# Design review of a nanobody against a DUF3846 protein

The target is the DUF3846 domain-containing protein from Priestia aryabhattai.

Target sequence: MLKVIIVEPNEMPYVREIGDGLYCMRKIVGGYIECVNLGIGLTLVCNEEGKLNGLPPNRIVGGDVIAGTFFLTKREANTGDFVDLSELEIEMLMNDFCEFVIGR

Starting nanobody, numbered sequentially along the chain: QVQLVESGGGLVQPGGSLRLSCAASGFTLSSFQMYWVRQAPGKGPEWLSHMNKDGSSTKYTDSVKGRFTISRDNAKNTLYLQMNSLKPDDTAVYYCVARGNISTLIQYWGQGTQVTVSS

Predicted structure:
């Protein structure tokens, strides 16, 4: 199981444990995944074709619109494996994503 | 224009203390989320501590909780990390980091200061 932060369009972020396989990740984002680096292993995982598939706009990150539900996780520096967020990393990312930037 | 400069690192014996300083110029500390990060030899960087914009909330990673204290002096525009009960595992380069709004992904980093904990 992997402790992540789920960010749904127009919703406050929330912590959840998910299956740590690619299948579970694809189910959450609704398609094939794209990873966006947020610094020091912190990673945003979203639908790579979210805008093309008409998913609702969610947040602006790094000047780009992220469409659909995404989740926040961490990748280990040496292996690239998905690992649990620490309590500090959770607080940090919750602060980053607690605002609703884009409505429907 | 924006600059973060860390100082106060050095060699210290296990159980010792150090106080790191991070002097900011080109911006006001209270405009950013402020962090301390360290990178030990051969390891990935690690977020250690956070202070929110108004200084009302501080948080720490488990490995330093109770030993390290983040603070700031707004008049000097300087962030601090008080490190007590130092262990060899605390040996690393320590960085001060300012993070802006996630919509831009702006992050400012200092050059780092070396802390070595050794007998």
């Amino acid at each position: 199981m992997l402790k992540v932060i789920i960010v749904e369009p127009n919703e406050m972020p929330y912590v959840r444990e998910i299956g740590d396989g690619l299948y579970c990740m694809r189910k959450i984002v609704g398609g094939y995944i794209e990873c966006v680096n947020l610094g020091i292993g912190l990673t945003l995982v979203c639908n790579e074709e979210g805008k093309l598939n008409g998913l609702p706009p969610n947040r602006i990150v790094g000047g780009d619109v992220i469409a659909g539900t995404f989740f926040l996780t961490k990748r280990e520096a040496n292996t690239g494996d998905f690992v649990d967020l620490s309590e500090l990393e959770i607080e940090m990312l919750m602060n980053d994503f607690c605002e609703f930037v884009i409505g429907r | 224009q924006v600059q973060l400069v860390e100082s106060g690192g050095g060699l210290v014996q296990p159980g010792g203390s150090l106080r790191l300083s991070c002097a900011a110029s080109g911006f006001t500390l209270s405009s950013f989320q402020m962090y301390w990060v360290r990178q030990a030899p051969g390891k990935g960087p690690e977020w250690l501590s956070h202070m929110n914009k108004d200084g009302s909330s501080t948080k720490y990673t488990d490995s330093v909780k109770g030993r390290f204290t983040i603070s700031r002096d707004n008049a000097k525009n300087t962030l601090y990390l008080q490190m007590n009960s130092l262990k060899p595992d605390d040996t690393a380069v320590y960085y001060c980091v300012a993070r802006g709004n996630i919509s831009t992904l702006i992050q400012y980093w200092g050059q780092g200061t070396q802390v070595t904990v050794s007998s």

All structures here are computed, and every effect on binding is a prediction drawn from them, not a measurement.

1. The edit I102V shortens a CDR3 side chain that rests against target D96 and F97, at a position whose backbone hydrogen-bonds to that of target G62. Under I102V, predicted affinity holds steady. Valine keeps all these contacts, so the extra carbon of isoleucine appears dispensable. The starting design remains the baseline.

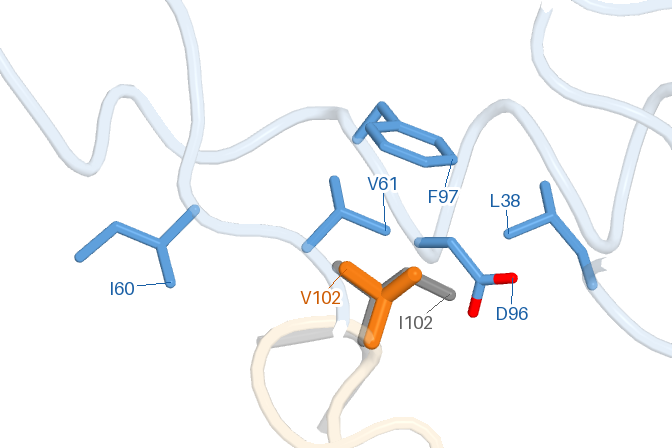
Binder edit I102V, with the old side chain in gray, the new one in orange and target L38, I60, V61, D96 and F97 in blue. The close-ups each come from a single predicted structure, whose polar contacts are dashed; the text goes by what most predictions agree on, which may be fewer bonds.

2. L105E puts an acid in place of a CDR3 leucine that lies against target L38, V61 and G62. With L105E, the binder's computed affinity falls sharply. No reliable bound structure emerges, perhaps because a carboxylate is costly to strip of water beside this nonpolar patch. The edit is dropped.

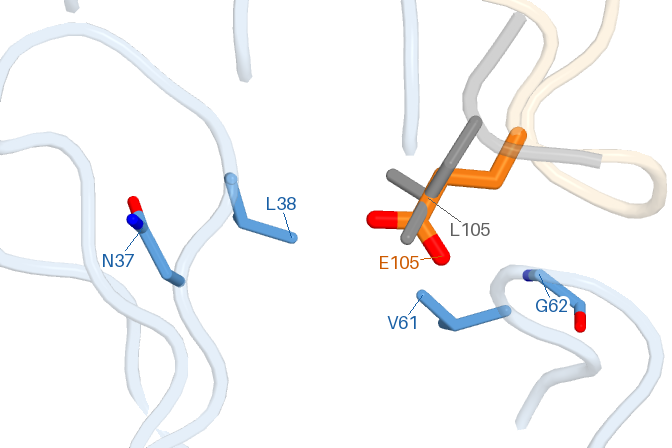
Binder edit L105E beside target N37, L38, V61 and G62.

3. This variant combines Y35R in CDR1, where tyrosine touches target M92, with I102V, next to target G62, D96 and F97. Predicted binding moves upward, and both edits enter the baseline. R35 still touches target M92, hydrogen-bonds to its backbone and forms a salt bridge with target D96. Binder Q33 and H50 gain contact with target N95, while binder Q107 loses its bond to target L38. Since I102V alone is neutral, the gain probably comes from arginine, whose long stem and charged tip suit a methionine beside an acid.

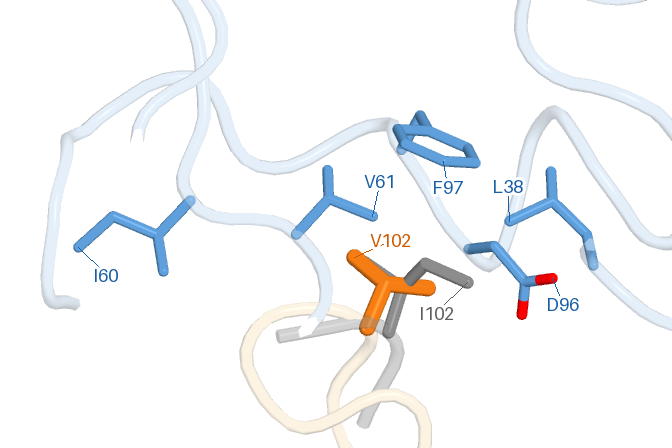
Binder edit I102V among target L38, I60, V61, D96 and F97.

4. H50D and K59Y alter CDR2, where histidine meets target E91, M92 and N95, and lysine lies along target E87, L88 and E91. The variant is predicted to lose much of its affinity, and cannot be placed on the target with confidence. Adding an acid and removing a base beside an acidic helix plausibly causes repulsion, though the two effects cannot be separated. Neither edit is kept.

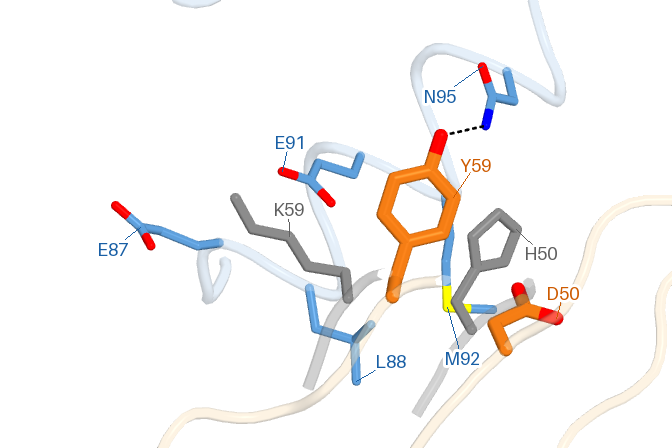
Binder edits H50D and K59Y facing target E87, L88, E91, M92 and N95.

5. S103Y enlarges a CDR3 serine that touches target I60 and pairs with the backbone of target G62 and G63. The variant is modelled to be about as good a binder as the baseline, which stays unchanged. Tyrosine makes the same contacts, suggesting that this position works largely through its main chain.

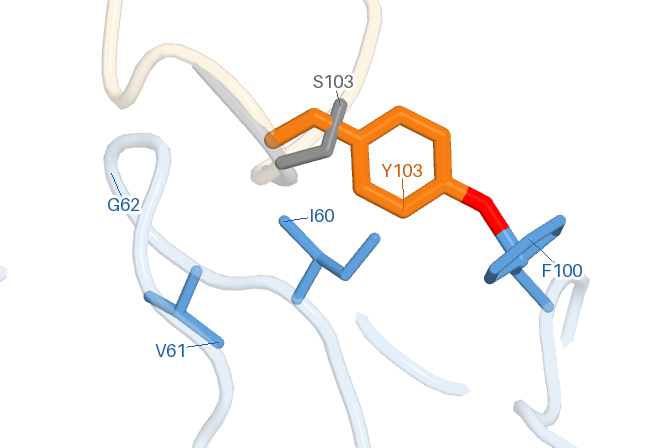
Binder edit S103Y near target I60, V61, G62 and F100.

6. Q33H replaces a CDR1 glutamine that touches target N95 and hydrogen-bonds to target D96. Under Q33H, predicted affinity goes up, and the edit joins the baseline. Histidine stays against target N95 and bonds to its backbone, giving up the bond to D96. Binder H50 also gains a hydrogen bond to target N95. The compact, rigid ring may organize this polar cluster better than flexible glutamine.

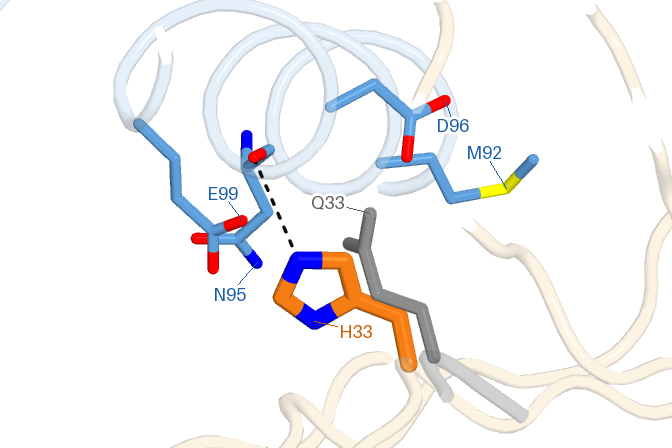
Binder edit Q33H with target M92, N95, D96 and E99.

7. H33Q removes the histidine at target N95, while R99Y removes a CDR3 arginine salt-bridged to target D96. With this pair, expected affinity falls steeply. Q33 hydrogen-bonds to target N95 and D96, and Y99 touches D96 without balancing its charge. Binder R35 also loses its bond to the target M92 backbone. Undoing the earlier gain probably explains part of the drop, and the missing salt bridge may add to it. The baseline stands.

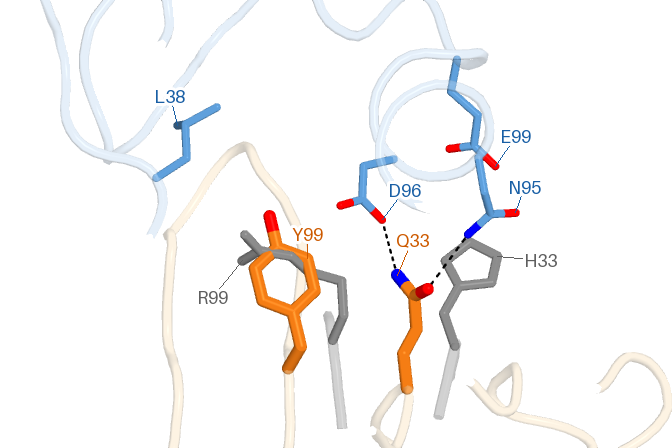
Binder edits H33Q and R99Y with target L38, N95, D96 and E99.

8. R35K changes the arginine that engages target M92 and D96, and V102Y enlarges the valine at target G62, D96 and F97. The predicted direction for binding is sharply downward, with no trustworthy bound arrangement. Lysine may fail to reproduce arginine's hydrogen bonds, or tyrosine may crowd a site that accepts valine and isoleucine. Either could be responsible, and both are discarded.

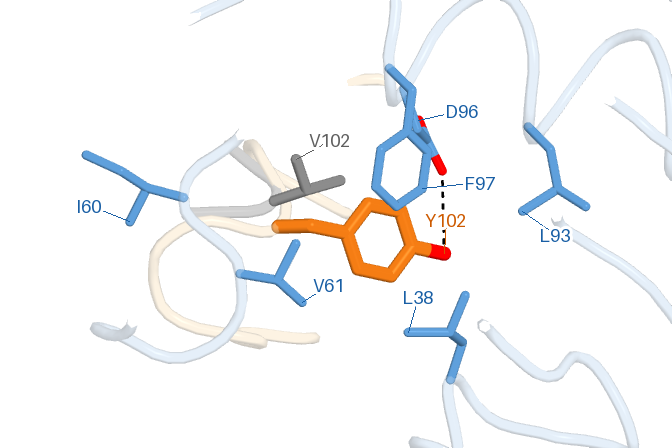
Binder edit V102Y among target L38, I60, V61, L93, D96 and F97.

9. R35P alone replaces that same arginine at target M92 and D96. The variant loses a large share of its computed affinity and is set aside. Proline still touches target M92, but the backbone hydrogen bond and the salt bridge disappear. Nonpolar contact alone seems insufficient here, although proline may also distort the binder's strand.

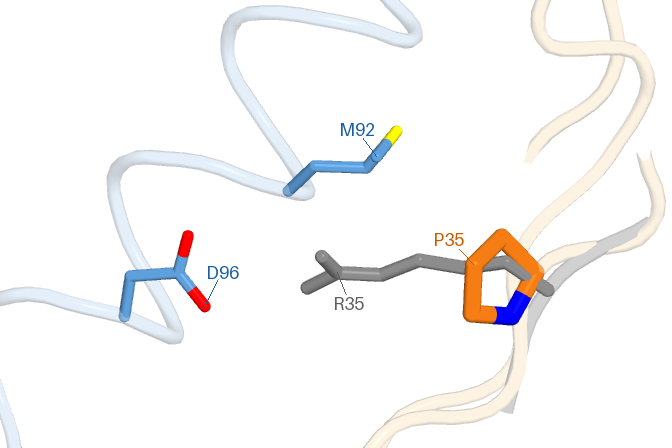
Binder edit R35P opposite target M92 and D96.

10. K53R changes a CDR2 lysine salt-bridged to target E99, and N101Y changes a CDR3 asparagine with no lasting target contact. The variant is predicted to be a better binder than the baseline and replaces it. R53 keeps the salt bridge, both new side chains lie against target E99, and binder H33 gains a hydrogen bond to it. Enclosing this glutamate more fully is a likely reason, with the credit belonging to the pair.

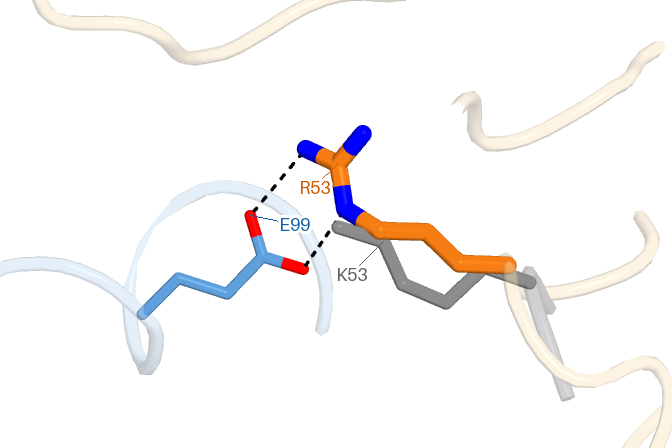
Binder edit K53R beside target E99.

11. S57K replaces a CDR2 serine hydrogen-bonded to target E91, and Y101F takes the hydroxyl off the ring resting on target E99. Under these edits, modelled affinity is about level, and neither is carried forward. K57 only grazes target E91 and N95, while F101 touches target E99 and F100. Neither the serine's bond nor the tyrosine's hydroxyl looks essential, though opposing effects could cancel.

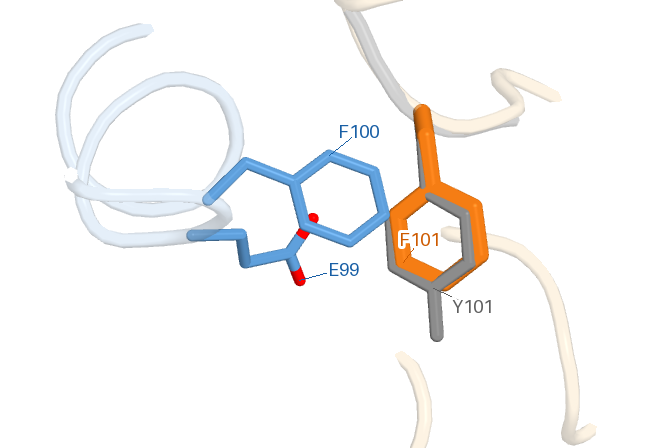
Binder edit Y101F with target E99 and F100.

12. R53N and Y101N put asparagines in place of the arginine and tyrosine that flank target E99. With these edits, predicted affinity falls, so the baseline stays. N53 scarcely reaches target E99, N101 touches target F100 instead, and binder H33 loses its bond to the glutamate. This supports the inference that holding target E99 matters.

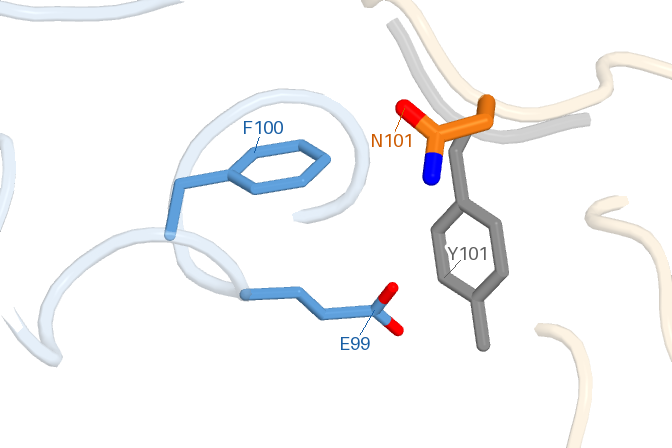
Binder edit Y101N with target E99 and F100.

13. S103K and L105G both edit CDR3, where serine meets target I60, G62 and G63, and leucine now touches target V61 and G62. The computed direction for binding is upward, giving a new baseline. K103 keeps the serine's contacts, adds a backbone hydrogen bond to target I60 and reaches target F100. G105 makes little contact, while binder V102 gains target V61. Glycine may let the loop settle closer, and lysine may suit the acidic target, but neither edit is tested alone. Since leucine can be spared here, the L105E penalty more likely reflects the added acid.

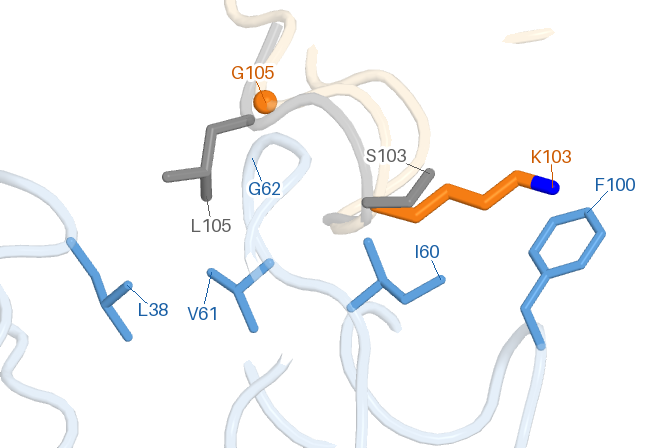
Binder edits S103K and L105G along target L38, I60, V61, G62 and F100.

14. H33Y enlarges the histidine that touches target N95 and hydrogen-bonds to its backbone and to target E99. The variant loses predicted affinity and is not kept. Tyrosine preserves the N95 contacts but not the bond to E99, and binder Y101 and K103 lose touch with target F100. The larger ring seems to fit this network less well.

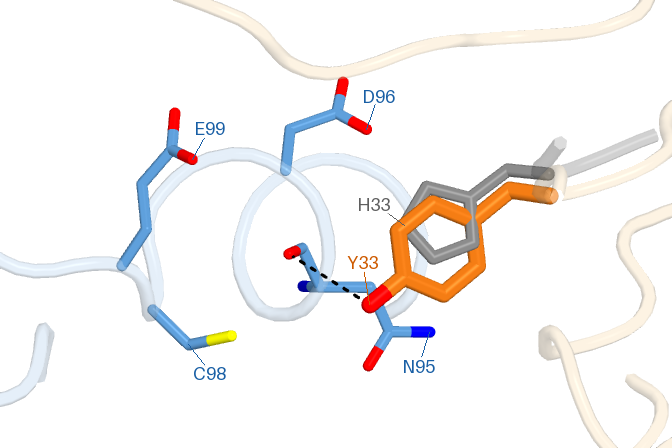
Binder edit H33Y near target N95, D96, C98 and E99.

15. R53V removes the arginine paired with target E99, and T104R replaces a CDR3 threonine that just brushes target G62. The variant is expected to be a worse binder than the baseline, which is retained. V53 has no stable target contact, R104 stays peripheral, and binder H33 loses its bonds to target N95 and E99. Net charge is unchanged, which suggests that where the positive charge sits matters.

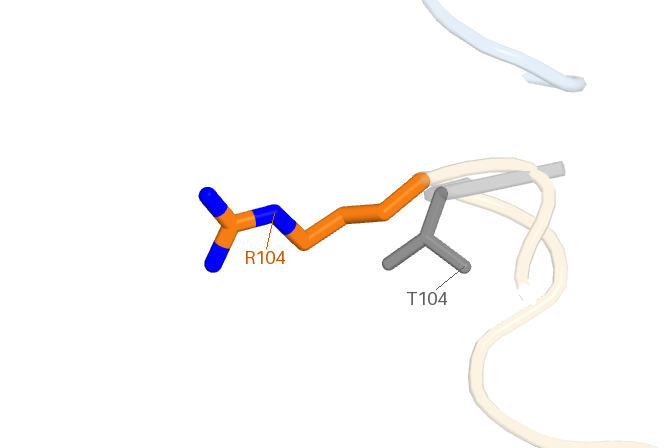
Binder edit T104R, with no target residue close enough to be drawn.

16. R35F and S57Y put aromatic rings in place of the arginine at target M92 and D96 and the serine bonded to target E91. Under this pair, predicted affinity goes down heavily, and both edits are dropped. The bound structure is too uncertain for contacts to explain why. Losing arginine's polar bonds would agree with the R35P result, but added bulk at binder position 57 may contribute.

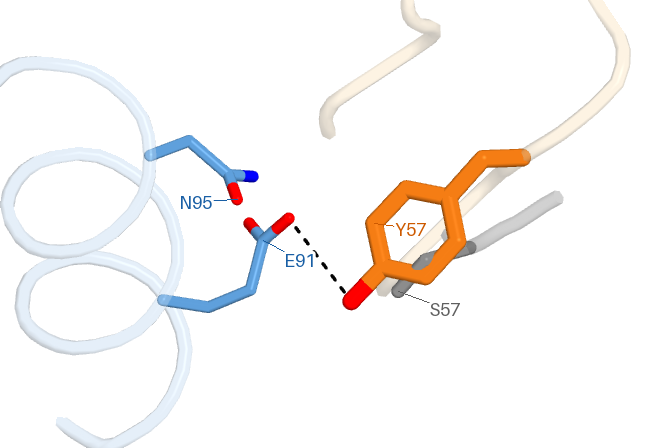
Binder edit S57Y beside target E91 and N95.

The best design overall is variant 13, which carries Q33H, Y35R, K53R, N101Y, I102V, S103K and L105G. It is predicted to bind far better than the start, with a confidently modelled interface.

Final sequence: QVQLVESGGGLVQPGGSLRLSCAASGFTLSSFHMRWVRQAPGKGPEWLSHMNRDGSSTKYTDSVKGRFTISRDNAKNTLYLQMNSLKPDDTAVYYCVARGYVKTGIQYWGQGTQVTVSS

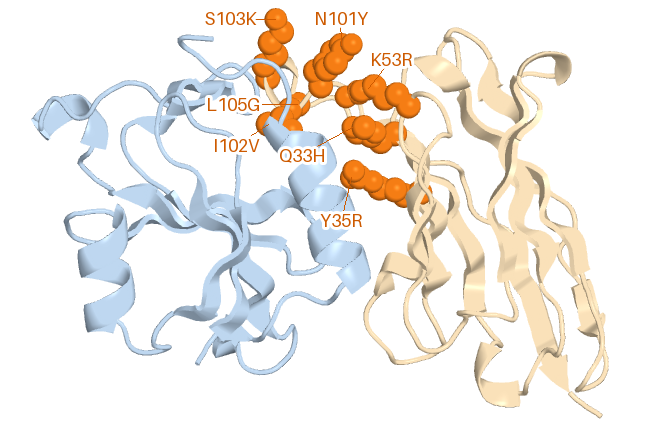
The whole final complex, with the target in pale blue, the binder in pale orange and side chains that differ from the start as orange spheres.

The predictions favor a binder that meets the target's acidic helix and the following loop with well-placed positive charges and hydrogen bonds. Binder R35 and R99 pair with target D96, binder R53 pairs with target E99, and binder K59 lies along target E87 and E91. Histidine is preferred at binder position 33, where it links target N95 and E99, supported by binder H50 and an aromatic ring at binder position 101.

Along target I60 to G63, the models favor backbone pairing by CDR3, with valine or isoleucine at binder position 102 and the combination of K103 and G105. Binder framework residues V37, P45, W47 and W109 cover target I40, which suggests keeping them nonpolar, although no variant tests this.

The predictions argue against an acid at binder position 105, tyrosine at 33 and proline at 35. With less certainty, because the edits come in pairs, they also disfavor an acid at binder position 50, a bulky ring at 59 or 102, and giving up R53 or R99. Every variant that replaces binder R35 is predicted to bind far more weakly.